# Substitutions in a minibinder against a DUF2249 domain-containing protein

The target was a DUF2249 domain-containing protein from Halobacteria.

Target sequence: MQSPETVVDGTNAPSDRPRTVIDVRSLGPPEPLKNTLEKLVELPDETVLVQRNDRVPQFLFPKLEDRGYAYETVEGGEASDDSEGRSPSSGRTQSGDEVVTVIWRP

Starting binder sequence: SFFMAKLKIRKLIKKAKRLVKKAKKVDKKKAAEYEDLVEEAVNIFKKVKKAEKKEGNDEVANAYNQIIDFLQGLIKELEAIIAQ

Predicted complex (target, then binder):
């Protein structure tokens, strides 16, 4: 199934843990950040959190690092992302394409 | 150029800090949470400025725009606290 939960399988996140999805695309700053951090407090440590966003959540990453989470962000736009690298101009942030961030305890 | 974005961000930070002081008189705990977020925006602004010096590109432009959006959201929330 091509759901946000299946994005986990393409990351380094543990594939054998429960998964929970949140969708912050309808929220304006600072709610995506607050909503995500509050959800992580609620979840059992073993649960993988999958955040659906309309942009790369740059304010989230320092908070995750400070709290000992691992994470990977996958931009959902199919255009040109199969190259070995991500485009430096990652104009994906203005396209409205889905951005998925997978968050877990290593 | 990035000059206008940086100027706007500096003005938004100044405004946000003034609103934090006013909001603390109404709801000290909630205002302190927003103060922490304003300081995070300051820290990210510094990081993006360093990245710009290395190489200005679309990623830098997008990062500045995200800082602007974030600060405008904080200001809106702080104004709501002050108005209650």
């Amino acid at each position: 199934m091509q759901s946000p939960e299946t994005v986990v399988d393409g990351t380094n996140a543990p594939s054998d843990r429960p998964r929970t999805v949140i969708d912050v695309r309808s929220l304006g700053p600072p709610e995506p950040l607050k909503n995500t951090l509050e959800k992580l407090v609620e979840l059992p440590d073993e649960t993988v959190l999958v955040q659906r966003n309309d942009r790369v959540p740059q304010f989230l990453f320092p908070k995750l690092e400070d709290r000992g989470y691992a994470y990977e962000t996958v931009e959902g736009g199919e255009a040109s992302d199969d190259s070995e690298g991500r485009s430096p101009s990652s104009g994906r942030t203005q396209s409205g394409d889905e951005v998925v961030t997978v968050i877990w305890r290593p | 150029s990035f000059f206008m974005a940086k100027l706007k961000i500096r003005k938004l930070i100044k405004k946000a800090k003034r609103l934090v002081k006013k909001a603390k008189k109404v709801d000290k705990k909630k205002a302190a949470e927003y103060e922490d977020l304003v300081e995070e925006a300051v820290n990210i602004f510094k990081k993006v400025k360093k990245a710009e010096k290395k190489e200005g590109n679309d990623e830098v432009a997008n990062a500045y725009n995200q800082i602007i959006d974030f600060l405008q959201g904080l200001i809106k929330e702080l104004e709501a606290i002050i108005a209650q």

Every structure and binding outcome that follows was predicted by computation, and none was measured in a laboratory.

## Asp58→Tyr

The first design carried Asp58→Tyr, and the result was a large loss in predicted binding relative to the starting binder. Asp58, in the binder's third helix, had made no lasting contact with the target, and with tyrosine there the complex could not be modelled with confidence. The contacts did not explain this loss. The starting binder remained the current lead.

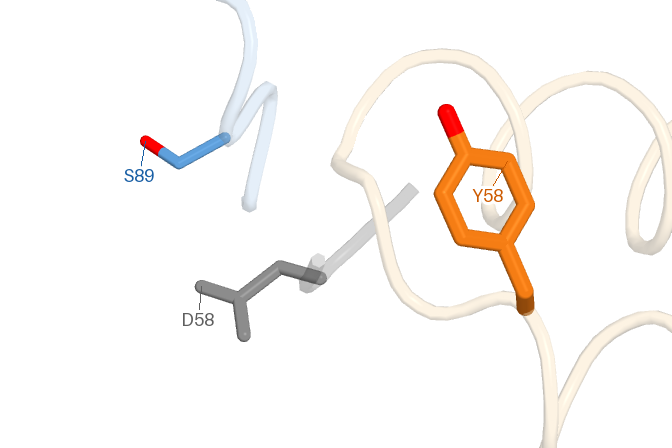
Asp58→Tyr is laid onto the earlier design's pose near target Ser89, with the old side chain in gray, the new one in orange and the target's residues in blue. Only one of the repeated predictions is pictured each time, with dashes for its possible hydrogen bonds; a bond that most other predictions lack is treated as absent in the text.

## Ile44→Leu

With Ile44→Leu, predicted affinity improved over the current lead. This position in the binder's second helix rested against the target's Phe59 both before and after. Leucine is as large as isoleucine and similarly hydrophobic, but it branches one carbon farther from the backbone, which may have suited both the helix and the aromatic ring. Leu44 was carried forward.

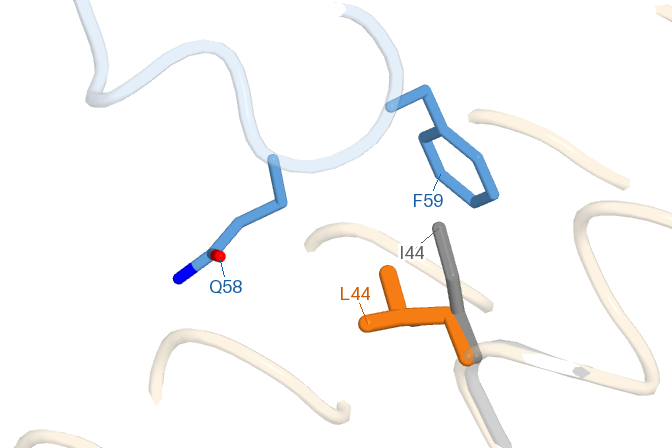
Ile44→Leu is shown beside target Gln58 and Phe59.

## Asp69→Arg

According to the prediction, Asp69→Arg made the binder far worse at holding the target. Asp69, in the binder's third helix, had formed a salt bridge with Arg55 in a target loop. Arginine put a positive charge beside that positive residue, and trading attraction for repulsion was the likely cause. Aspartate stayed.

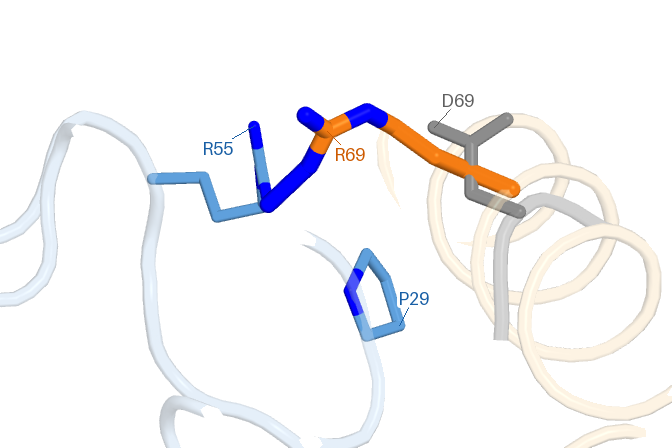
Asp69→Arg is shown with target Pro29 and Arg55.

## Tyr34→Met

If Tyr34→Met were made, the prediction suggested, binding would probably be compromised. In the current lead, this second-helix tyrosine only grazed the target's Pro30 and Lys34, although it had hydrogen-bonded to that lysine in the starting complex. Methionine kept no consistent contact. Its flexible chain has neither a ring nor a hydroxyl, and perhaps could not replace even those light interactions, so tyrosine was kept.

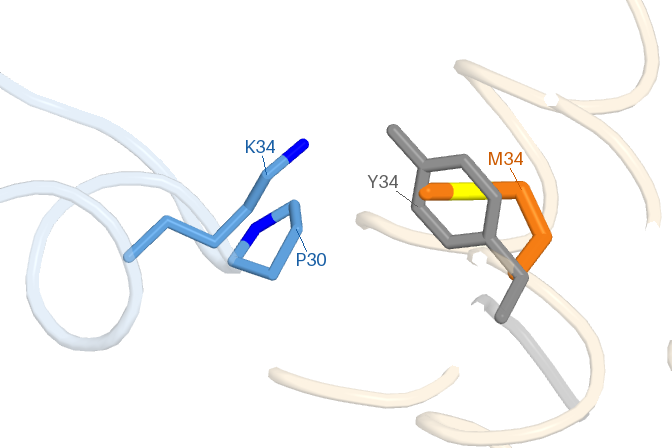
Tyr34→Met appears next to target Pro30 and Lys34.

## Leu44→Phe + Asp58→Leu

Modelled with the target, the Leu44→Phe + Asp58→Leu design was seemingly a much weaker binder than the current lead. The binder's Leu44 had lain against target Phe59, while its Asp58 had no regular partner on the target. The variant gave no reliable bound arrangement, so there were no new contacts to interpret. Either the bulkier ring or the loss of the aspartate could have been responsible, and neither substitution was kept.

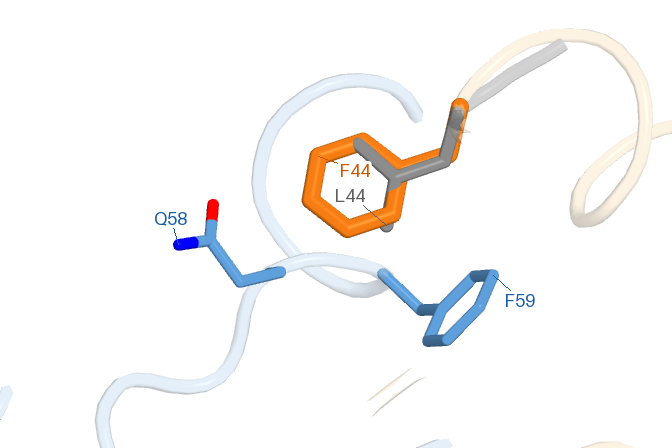
Leu44→Phe is laid onto the earlier design's pose beside target Gln58 and Phe59.

## Ala63→Ser

For Ala63→Ser, the computed result was a gain in binding over the current lead. Alanine, in the binder's third helix, had just brushed the target's Gln58, whereas serine formed a hydrogen bond with it. Meanwhile, the binder's Gln66 lost a hydrogen bond to the backbone of that same residue. The exchange was apparently worthwhile, perhaps because a hydroxyl offered the glutamine a polar partner with very little added bulk. Ser63 joined Leu44 in the current lead.

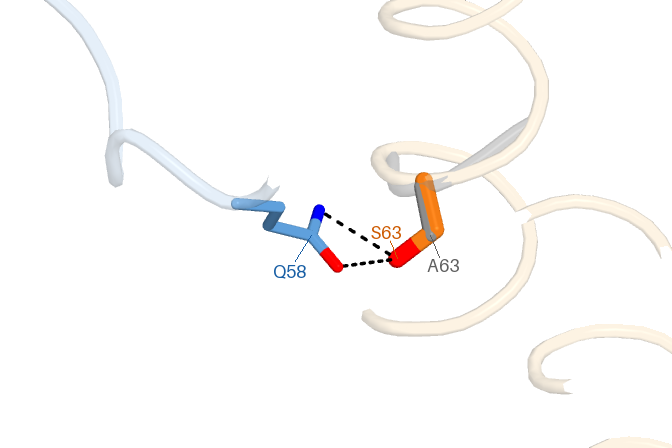
Ala63→Ser is shown with target Gln58.

## Gly73→Leu + Glu77→Val

With Gly73→Leu + Glu77→Val, predicted affinity fell sharply against the current lead. In the binder's third helix, Gly73 had lightly touched the target's Pro29 and Pro30, and Glu77 had sat near the like charge of target Glu31. The variant could not be placed confidently on the target. Leucine may have needed room that the proline loop did not offer, but its effect could not be separated from that of valine. Both were set aside.

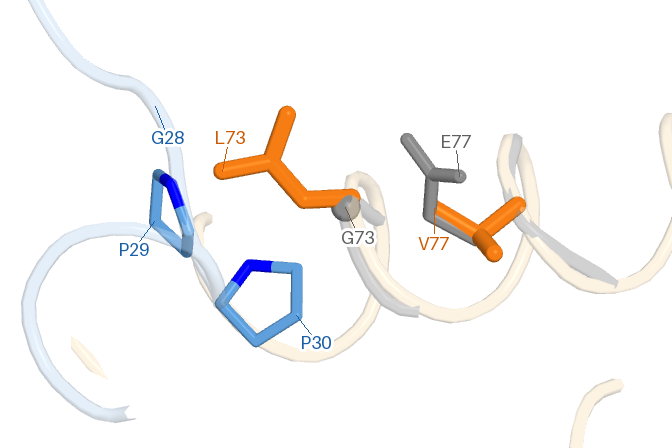
Gly73→Leu + Glu77→Val is laid onto the earlier design's pose near target Gly28, Pro29 and Pro30.

## Tyr34→Met + Glu40→Gln

The prediction was that Tyr34→Met + Glu40→Gln left the binder worse at holding the target. Methionine again gave up the light contacts with target Pro30 and Lys34. Farther along the binder's second helix, glutamine still leaned on the target's Lys63 but, being neutral, lost the salt bridge that Glu40 had made. Since the methionine had been unfavorable alone, the value of that bridge remained uncertain. The current lead was unchanged.

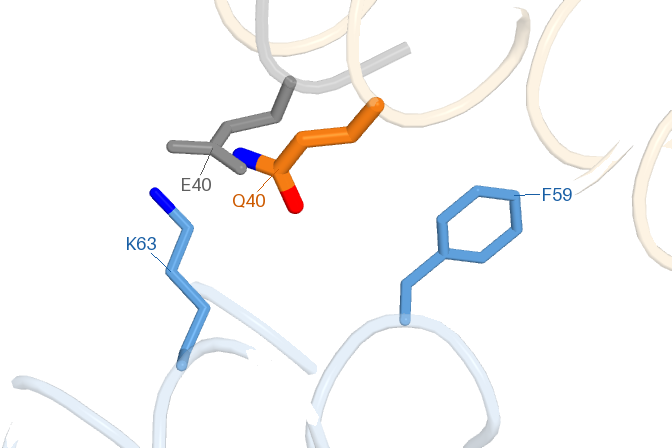
Glu40→Gln appears with target Phe59 and Lys63.

## Leu44→Phe + Gln66→Arg

Were Leu44→Phe + Gln66→Arg made, binding would be expected to suffer badly. The binder's Leu44 had contacted target Phe59, and its third-helix Gln66 had nestled against target Arg55 and Gln58 while hydrogen-bonding to the backbone of target Val56. No trustworthy complex emerged for the variant. The new arginine might have been repelled by Arg55, or the new ring might have fitted poorly against Phe59. Neither substitution went forward.

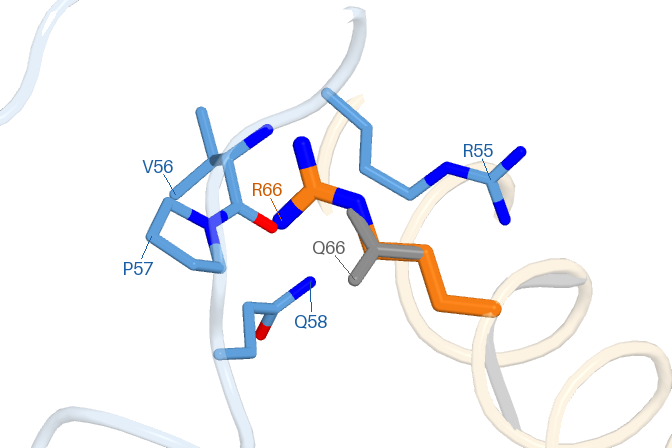
Gln66→Arg is laid onto the earlier design's pose among target Arg55, Val56, Pro57 and Gln58.

## Lys53→Glu + Leu74→Val

In the modelled complex, the Lys53→Glu + Leu74→Val design seemed to bind about as well as the current lead. Position 53, in the binder's second helix, had no persistent target contact with either charge. In the third helix, valine sat against target Pro30 as leucine had, and elsewhere the binder's Glu40 gained a contact with target Phe59. A smaller hydrophobic side chain at 74 thus appeared tolerable, but the pair was not adopted.

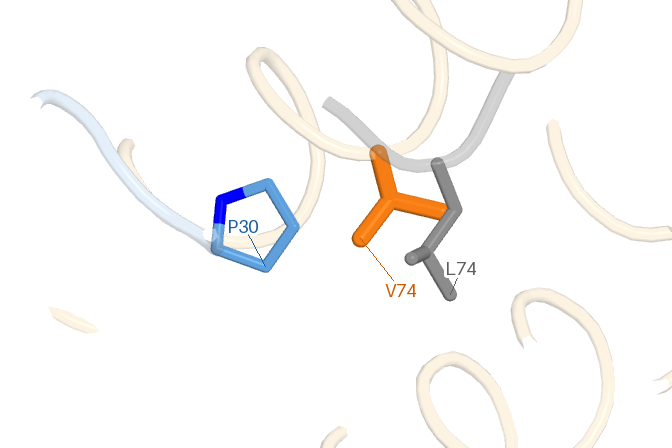
Leu74→Val is shown beside target Pro30.

## Leu74→Val + Glu77→Ile

When binding was computed for Leu74→Val + Glu77→Ile, the result was a gain over the current lead. Valine again preserved the contact with target Pro30. Isoleucine removed a negative charge from beside target Glu31 and added its own contact with Pro30, whose nonpolar ring suits a hydrocarbon neighbor. That pointed toward position 77 as the source of the gain, though neither substitution was tested alone. Both were carried forward with Leu44 and Ser63.

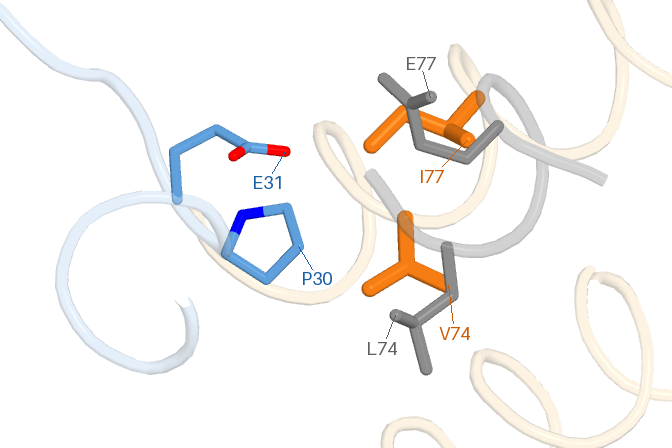
Leu74→Val + Glu77→Ile is shown with target Pro30 and Glu31.

## Ile67→Tyr + Ile77→Arg

For Ile67→Tyr + Ile77→Arg, computed affinity was greatly diminished versus the current lead. In the binder's third helix, Tyr67 pressed against target Phe59, which isoleucine had only skimmed. Arg77 gave up target Pro30 to lie against target Glu31 and form a salt bridge, while the binder's Glu40 stopped packing against target Lys63. The new contacts may have been worth less than the packing they displaced, although the loss could not be assigned to either substitution. Both isoleucines stayed.

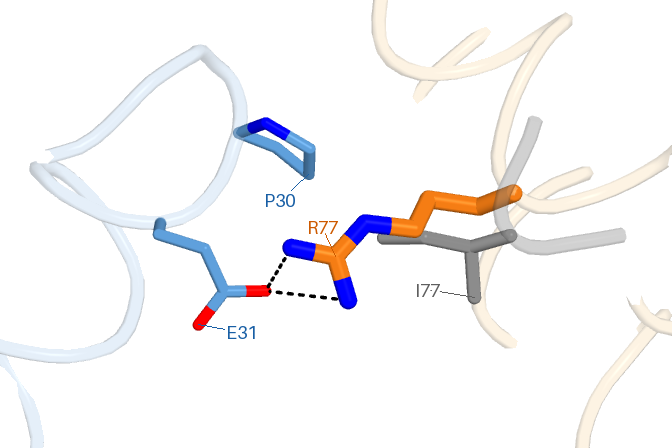
Ile77→Arg appears beside target Pro30 and Glu31.

## Ile67→Met

According to the prediction, Ile67→Met weakened the binder's hold on the target. Methionine, like isoleucine, made only glancing contact with target Phe59, and the binder's Tyr34 even gained packing against the target's Lys34. These contacts did not account for the decline. The current lead kept Ile67.

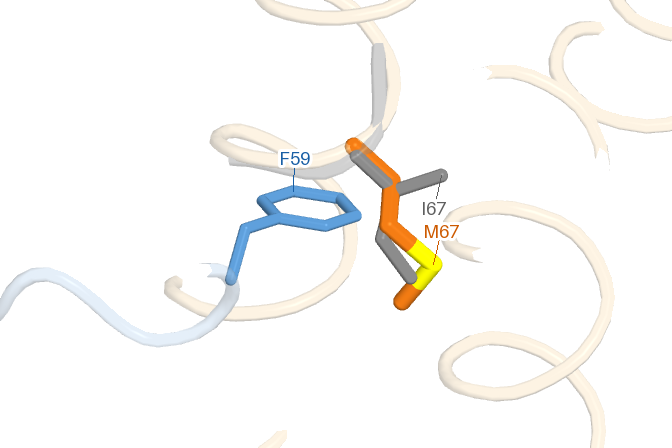
Ile67→Met is shown near target Phe59, with the old binder laid onto the new pose.

## Leu44→Val

If Leu44→Val were made, the model indicated, binding would probably be severely compromised. Valine still reached target Phe59, but the binder's Ala41 no longer rested on that ring. The binder's Gln66 also exchanged its hydrogen bond to the backbone of target Val56 for one to target Gln58. A shorter side chain, branched near the backbone like the original isoleucine, may have altered how the binder was seated. Leucine was retained.

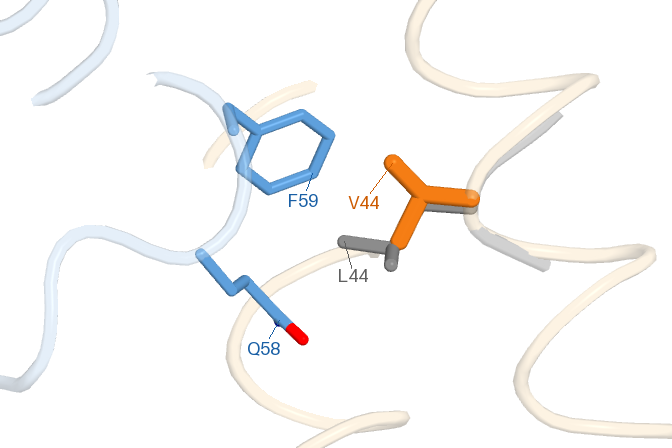
Leu44→Val is shown with target Gln58 and Phe59.

## Leu44→Phe

Modelled in complex with the target, the design with Leu44→Phe alone looked a far weaker binder than the current lead. Phenylalanine contacted target Gln58 as well as leucine's partner, Phe59, so touching more residues was no guarantee of a better fit. The position seemed to need leucine's particular size and shape. This substitution, which was dropped, could also have been enough to explain the losses in both earlier pairs that contained it.

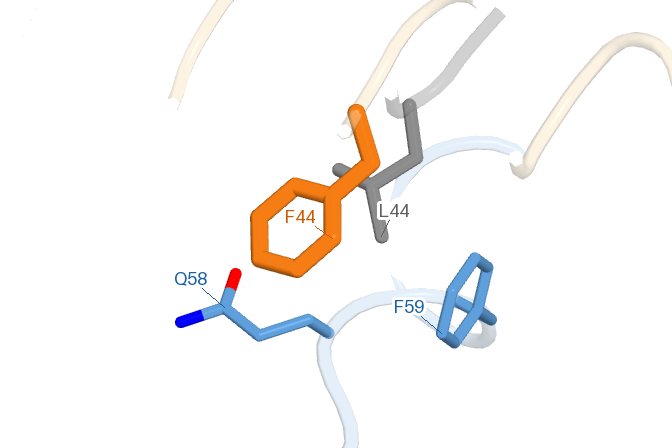
Leu44→Phe appears beside target Gln58 and Phe59.

## Gly73→Arg + Ile77→Val

For Gly73→Arg + Ile77→Val, the predicted result was a heavy loss of binding relative to the current lead. The binder's Gly73 had grazed target Pro29 and Pro30, and its Ile77 had rested on Pro30. The variant's placement was too uncertain to read contacts from. Arginine could have crowded the prolines or been repelled by target Arg55, and valine could have offered less packing. Neither was kept.

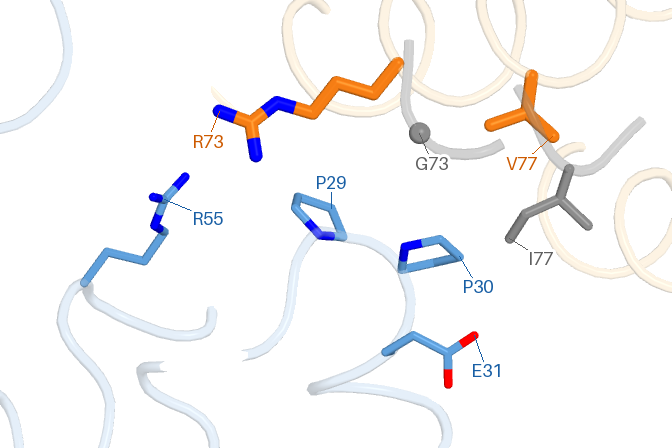
Gly73→Arg + Ile77→Val is laid onto the earlier design's pose with target Pro29, Pro30, Glu31 and Arg55.

## Asp69→Thr + Gly73→Val

With Asp69→Thr + Gly73→Val, predicted affinity dropped far below that of the current lead. No dependable complex was obtained. Neutral threonine could not have reproduced the binder's salt bridge to target Arg55, and valine added bulk where glycine had approached target Pro29 and Pro30. All three designs replacing Gly73 had now fared much worse, suggesting a tight space, but each carried a second substitution. The current lead stood.

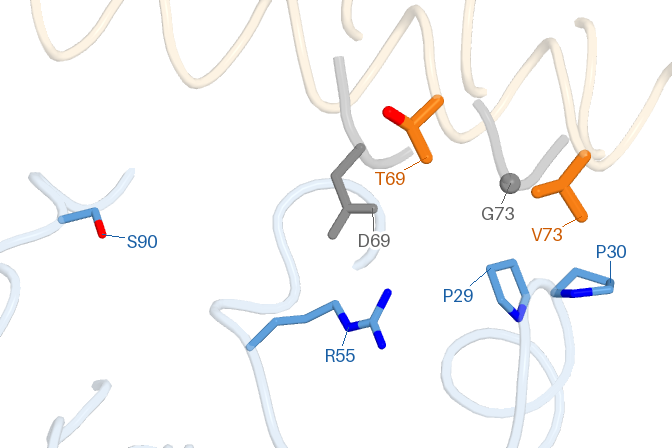
Asp69→Thr + Gly73→Val is laid onto the earlier design's pose near target Pro29, Pro30, Arg55 and Ser90.

## Ala41→Phe

Ala41→Phe was predicted to make the binder much worse at holding the target. Ala41, in the binder's second helix, had sat directly against target Phe59, and the variant found no convincing position on the target. Where a methyl group already reached the target's ring, there was probably no room for a second ring. Alanine stayed.

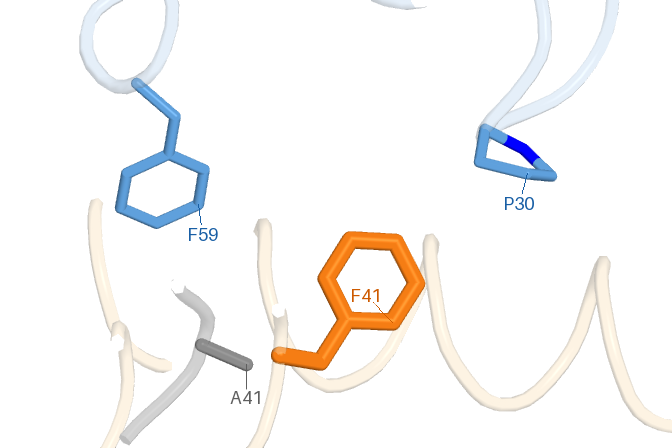
Ala41→Phe is shown with target Pro30 and Phe59.

## Ile44→Leu + Ala63→Ser + Leu74→Val + Glu77→Ile

The best design in the series carried these four substitutions. It was predicted to bind far better than the starting binder, and its interface was modelled with confidence.

Final binder sequence: SFFMAKLKIRKLIKKAKRLVKKAKKVDKKKAAEYEDLVEEAVNLFKKVKKAEKKEGNDEVANSYNQIIDFLQGVIKILEAIIAQ

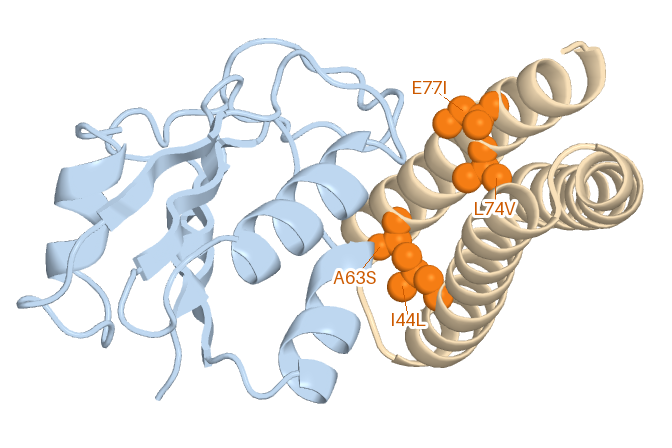
The whole final complex is shown with the target in pale blue, the binder in pale orange and the side chains that differ from the start as orange spheres.

The predictions favored closely fitted nonpolar side chains around the target's Phe59 and Pro30. At Phe59, that meant the binder's small Ala41, leucine rather than isoleucine, valine or phenylalanine at 44, and isoleucine rather than methionine at 67. At Pro30, it meant the binder's Leu37, valine or leucine at 74, and Ile77, which was favored together with Val74. The binder's Phe70 spanned both patches and also met target Pro29 and Leu33, although neither it nor Leu37 was varied.

Around that core, the favored binder offered complementary polar partners. Its acidic Asp69 and Glu40 paired with target Arg55 and Lys63, respectively. Its Ser63 hydrogen-bonded to target Gln58, its Gln66 to the backbone of target Val56, and its Tyr34 to target Lys34.

On the binder, the predictions disfavored a positive charge at 69, a bulky ring at 41 or 44, methionine at 34 and, for reasons the contacts did not reveal, tyrosine at 58. Less certainly, because the evidence came from paired substitutions, they favored keeping glycine at 73 and avoiding arginine at 66 and either charge at 77.